Mutating a minibinder against bacterial ribonuclease H

The surface covered by this binder lies in and around the active site of bacterial ribonuclease H, the enzyme that cleaves the RNA strand of RNA–DNA hybrids. Helices, strands and loops all contribute to it, presenting a mixture of acidic, aromatic, polar and basic side chains.

Target sequence: MNIDIYTDGACSGNPGKGGWAYVIINKDEDSELLRGSGADPLTTNNRMELSAVINALKKAQTEYGTNGLCFSVYTDSQYVQQGISSWIFNWKKNNWKTASKQPVKNQDLWQELDKLSASLMPKWFWVKGHAGNKYNEICDNLAVSAMKTV

Starting sequence of the 67-residue minibinder: SLDELAAGLEFTQDELEILDGFWKAIFRVRMRIRRRRRSGESVTALEAEEAAIEARFERFLRRVEAR

All the structures and binding effects described here came from computation, and none was measured. Each mutant was compared with the parent sequence, meaning the best design up to that point. The starting design could not be placed reliably on the target.

1. Under Asp20→Glu, in the binder's second helix, predicted affinity moved downward. The mutation kept the negative charge and lengthened the side chain by one methylene. Neither design had a dependable binding mode, so no contact could explain the loss, and Asp20 stayed.

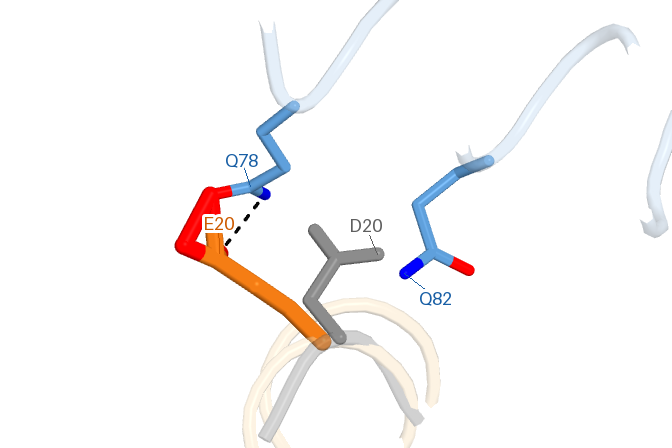
Binder Asp20→Glu near target Gln78 and Gln82, with the old binder laid onto the new pose, the old side chain in gray, the new one in orange and target residues in blue. Only one of the repeated predictions is pictured each time, with dashes for its possible hydrogen bonds; only those that persist from model to model count as bonds in the text.

2. When Glu17→Gln was introduced into the parent sequence, modelled binding declined. This second-helix mutation exchanged a carboxylate for a neutral amide of similar size. With the binder's placement uncertain before and after, the role of that charge could not be read, and Glu17 was retained.

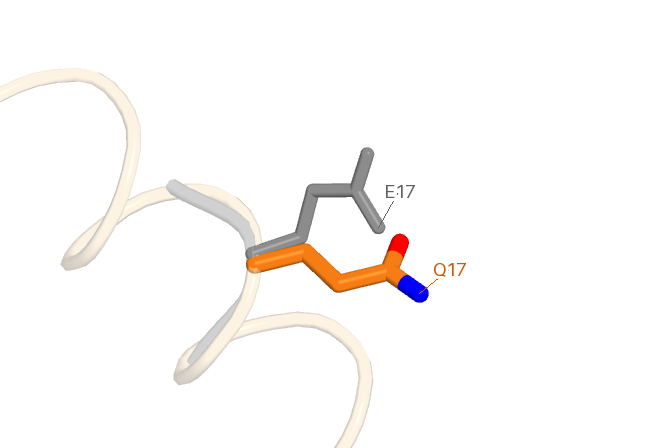
Binder Glu17→Gln, with the old binder overlaid on the new pose and no target residue close enough to draw.

3. With Asp3→Glu, in the first helix, the binder was predicted to hold the target more loosely. The longer acid left the complex as poorly defined as before, offering no structural explanation, and the mutant was dropped.

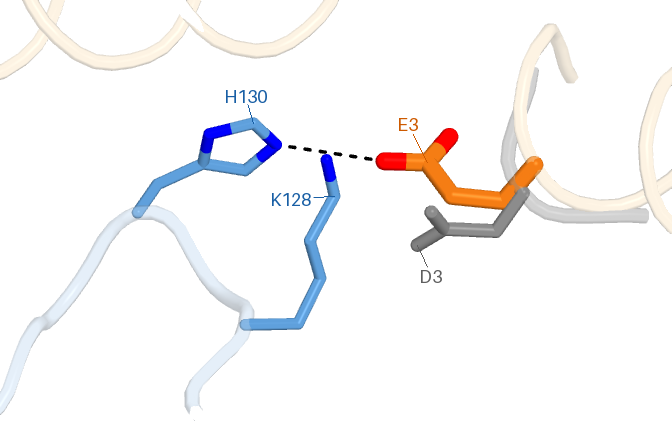
Binder Asp3→Glu beside target Lys128 and His130.

4. Introducing Glu17→Tyr gave looser computed binding. A large aromatic ring, like the earlier amide, fared worse than the acid. Both mutations removed a negative charge, but without a trustworthy pose that was only a possible common cause. Glu17 again stayed.

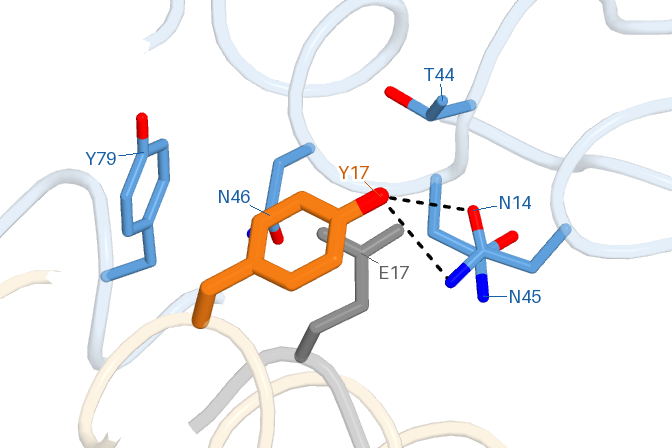
Binder Glu17→Tyr with target Asn14, Thr44, Asn45, Asn46 and Tyr79.

5. Under Asp20→Lys, the expected affinity fell. A short acid became a long, flexible base, and the binder still found no convincing orientation. Neither lengthening this side chain nor reversing its charge had helped, so the aspartate remained.

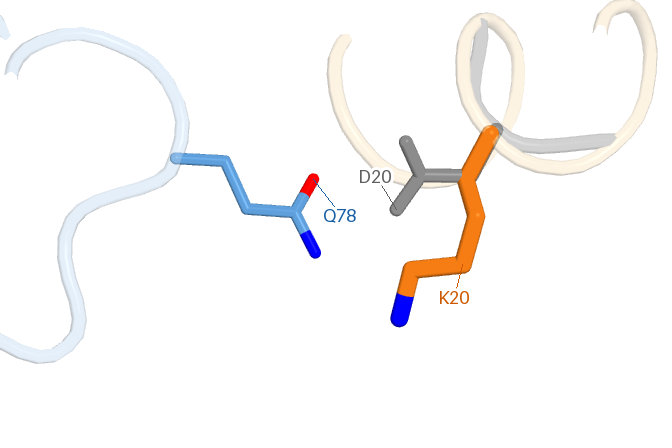
Binder Asp20→Lys near target Gln78, with the old binder superposed on the new pose.

6. When Gln13→Phe was made in the parent sequence, predicted binding weakened. This put a bulky hydrophobic ring in place of a polar amide at the start of the second helix. The complex was too uncertain to assign partners to either residue, and the mutation was discarded.

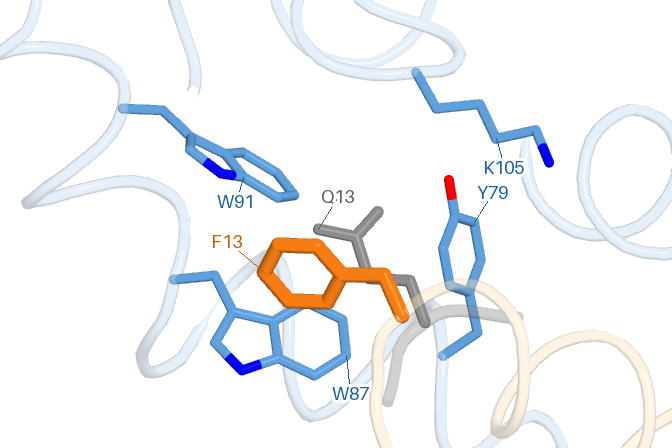
Binder Gln13→Phe with target Tyr79, Trp87, Trp91 and Lys105.

7. As for Gln13→Arg, this mutant bound more loosely in the model. Adding length and a positive charge at the same position also left the binding mode unresolved, and the parent sequence was unchanged.

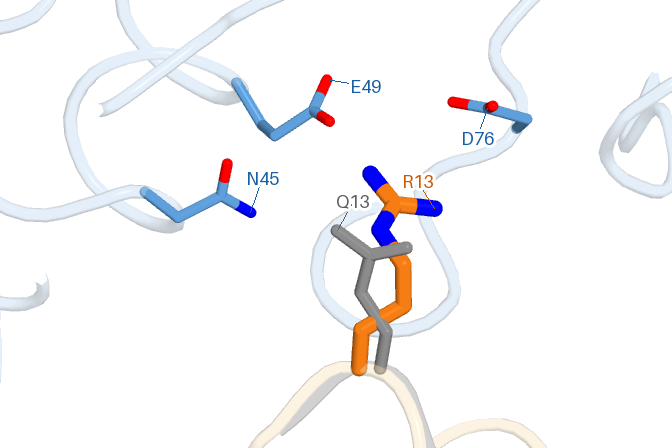
Binder Gln13→Arg with target Asn45, Glu49 and Asp76, the old binder laid onto the new pose.

8. Introducing Lys24→Asn led to weaker predicted binding. A long, positive side chain partway along the second helix became short and neutral. There were no reliable contacts to compare, and Lys24 was kept.

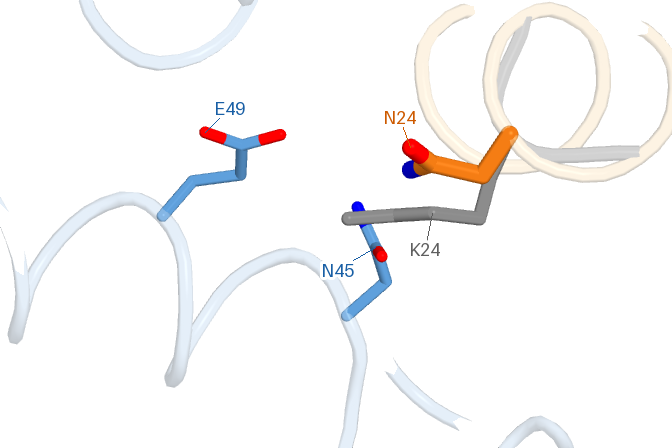
Binder Lys24→Asn near target Asn45 and Glu49, with the old binder overlaid on the new pose.

9. Under Leu16→Val, in the second helix, predicted affinity moved upward. Whereas the leucine design had no dependable placement, this mutant settled into a defined pose, with Val16 resting against target Gln78, Tyr79 and Trp87. Valine is still hydrophobic but projects less far from the backbone, which plausibly let the helix approach this largely aromatic patch. The mutant became the parent sequence.

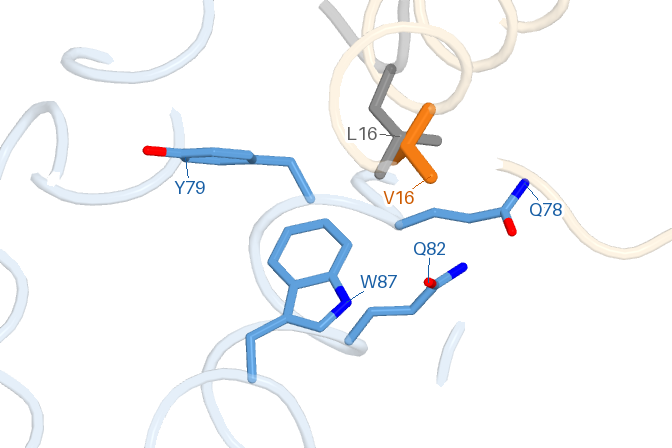
Binder Leu16→Val with target Gln78, Tyr79, Gln82 and Trp87.

10. When Gln13→Pro was introduced, modelled binding improved. Both glutamine and proline lay against target Trp87. Elsewhere, binder Arg30 gained a hydrogen bond to the backbone of target His130, while binder Asp3 and Leu19 lost their packing against target Lys128 and Gln78, respectively. Proline is well tolerated in the first turn of a helix, and it may have steadied that turn while offering the tryptophan a compact nonpolar ring. Pro13 was carried forward.

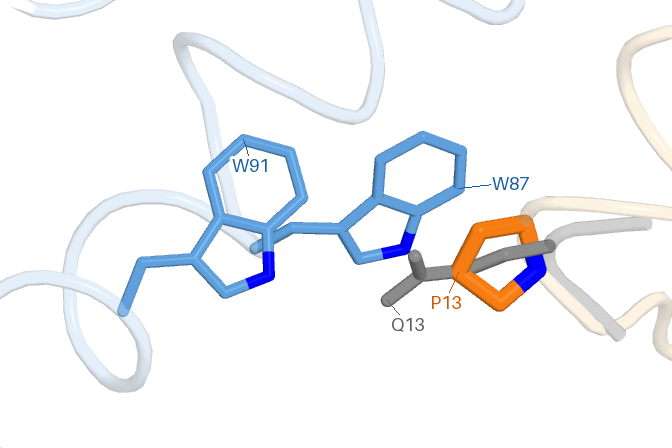
Binder Gln13→Pro beside target Trp87 and Trp91.

11. With Phe11→Pro, in the loop preceding the second helix, the binder was expected to bind more loosely. Neither residue made a persistent contact with the target. Binder Asp20 gained a hydrogen bond to target Gln78, but binder Arg30 lost its bond to the backbone of target His130. The effect was probably indirect, perhaps because proline restricted the loop and removed a backbone NH. Phe11 stayed.

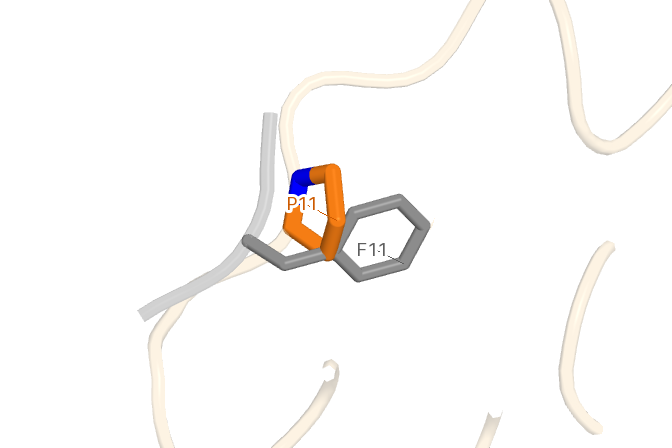
Binder Phe11→Pro, with no target residue near enough to be shown.

12. Introducing Phe27→Gly, in the second helix, produced tighter computed binding. The phenylalanine had packed against target Gly129, His130, Asn136, Glu137 and Asp140, whereas glycine only grazed Gly129 and His130, and the binder shifted. Binder Asp3 traded a hydrogen bond with target His130 for a salt bridge with Lys128, and binder Trp23 likewise moved its packing from His130 to Lys128. Binder Arg28 gave up a salt bridge with target Asp140 and came to lie against His130. Glycine usually costs a helix stability, so the gain suggested that the ring, for all its contacts, had obstructed a better overall fit. Gly27 joined the parent sequence.

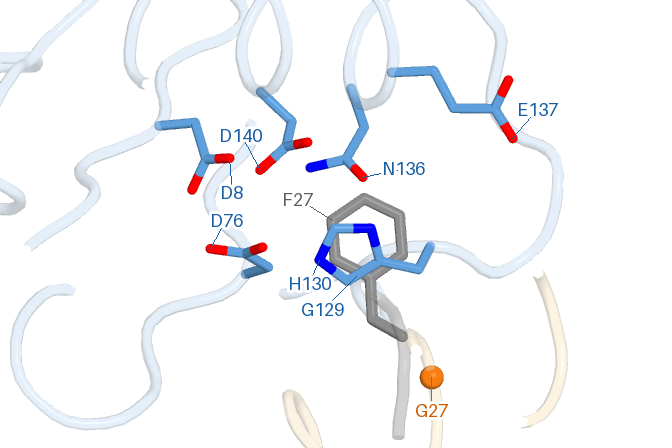
Binder Phe27→Gly with target Asp8, Asp76, Gly129, His130, Asn136, Glu137 and Asp140.

13. Under Lys24→Glu, predicted affinity dropped. The lysine had formed salt bridges with target Asp8, Glu49 and Asp76 and a hydrogen bond to the backbone of Gly9. Glutamate instead touched and hydrogen-bonded to target His130, with its negative charge close to Asp76. Also lost were the salt bridge from binder Asp14 to target Lys105 and the hydrogen bond from binder Glu17 to target Asn14. The acidic cluster most likely needed a positive partner, which would also fit the earlier asparagine result. Lys24 was retained.

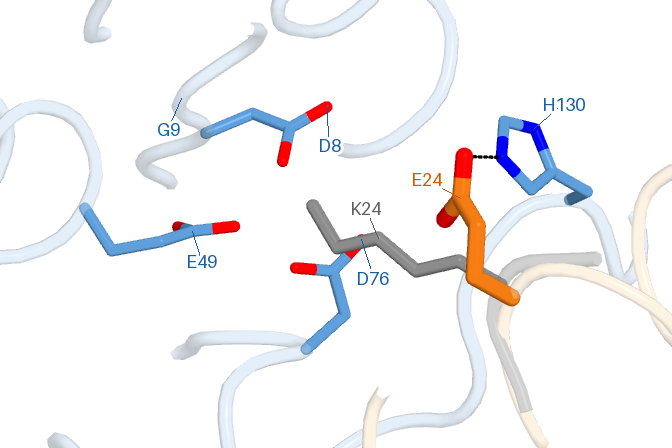
Binder Lys24→Glu with target Asp8, Gly9, Glu49, Asp76 and His130.

14. When Pro13→Ala was made in the parent sequence, computed binding declined steeply. Alanine still packed against target Trp87, as proline had. Binder Asp14 lost its salt bridge with target Lys105, while binder Arg34 gained one with target Glu137. That exchange hardly explained so large a loss. Since glutamine had also fared worse than proline, and phenylalanine and arginine worse than glutamine, proline's particular shape and rigidity may have been what mattered. Pro13 remained.

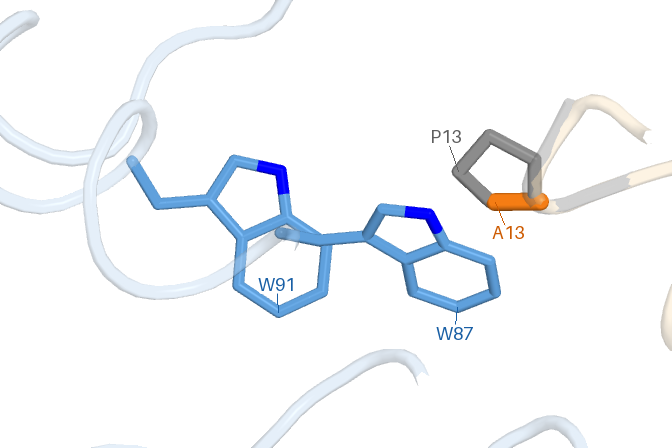
Binder Pro13→Ala beside target Trp87 and Trp91.

15. With Val16→Ala, the binder was predicted to hold the target more tightly. Alanine kept valine's contacts with target Tyr79 and Trp87 but no longer reached Gln78. Binder Phe11 now lay against target Gln82 and made a hydrogen bond through its own backbone to Trp87. Binder Lys24 lost its bond to the backbone of target Gly9, and binder Met31 its packing against target His130. The progression from leucine through valine to alanine suggested that less bulk here let the helix and adjoining loop sit closer, and alanine's preference for helices may also have helped. Ala16 was carried forward.

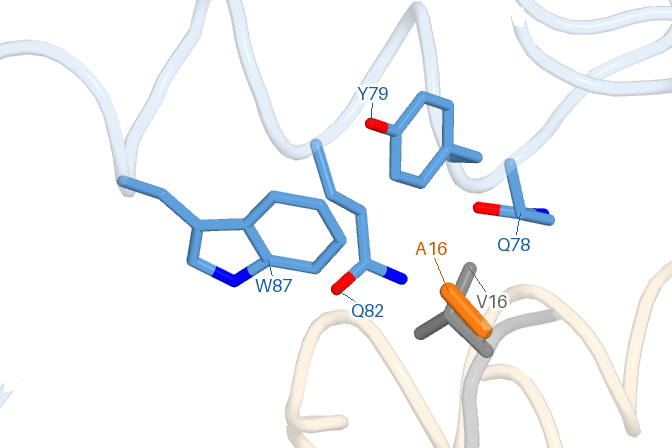
Binder Val16→Ala with target Gln78, Tyr79, Gln82 and Trp87.

16. Introducing Asp20→Glu, now into this later parent sequence, gave far looser predicted binding. The aspartate had nestled against target Ser77 and Gln78, hydrogen-bonding to Ser77 and to the backbone of Gln78 and Tyr79. With glutamate, the binder could no longer be placed with confidence. Backbone NH groups at the start of a helix make good partners for a carboxylate, and the extra methylene probably spoiled that geometry. The direction matched the same mutation in the starting design, and Asp20 was kept.

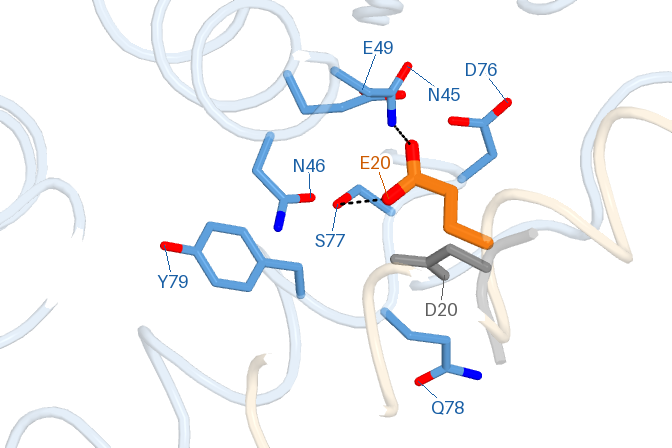
Binder Asp20→Glu with target Asn45, Asn46, Glu49, Asp76, Ser77, Gln78 and Tyr79.

The best design overall was mutant 15, which differed from the start by Gln13→Pro, Leu16→Ala and Phe27→Gly. It had a confidently modelled interface and was predicted to bind far better than the starting design.

Final sequence: SLDELAAGLEFTPDEAEILDGFWKAIGRVRMRIRRRRRSGESVTALEAEEAAIEARFERFLRRVEAR

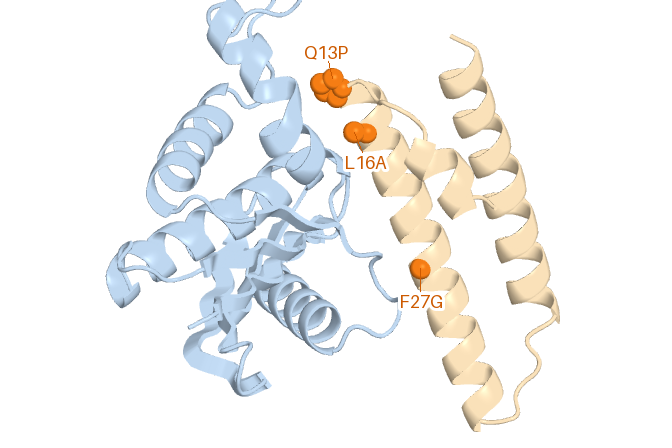
The whole final complex, with the target in pale blue, the binder in pale orange and the side chains that differ from the start as orange spheres.

Against this target, the predictions favored a binder whose second helix combined compact residues with well-placed charges. They preferred proline at binder position 13, against target Tyr79, Trp87 and Trp91, and a small nonpolar side chain at 16, against Tyr79 and Trp87. Position 20 called for the short acid aspartate, bonded to target Ser77 and the neighboring backbone. Position 24 called for a positive side chain, here lysine, reaching target Asp8, Glu49 and Asp76. At 27, glycine was preferred to phenylalanine beside the target's His130 loop.

Around these positions, binder Asp3 and Asp14 paired with target Lys128 and Lys105, respectively, binder Glu17 hydrogen-bonded to target Asn14, and binder Phe11 engaged target Gln82 and Trp87. Binder Leu19 met target Gln78, binder Trp23 lay against target Trp126 and Lys128, and binder Arg28 and Arg34 contacted target His130, although these residues, like Asp14, were never mutated. The predictions argued against bulk at binder positions 16 and 27, a longer or positive side chain at 20, loss of the positive charge at 24, replacement of Pro13, and proline in the loop at 11.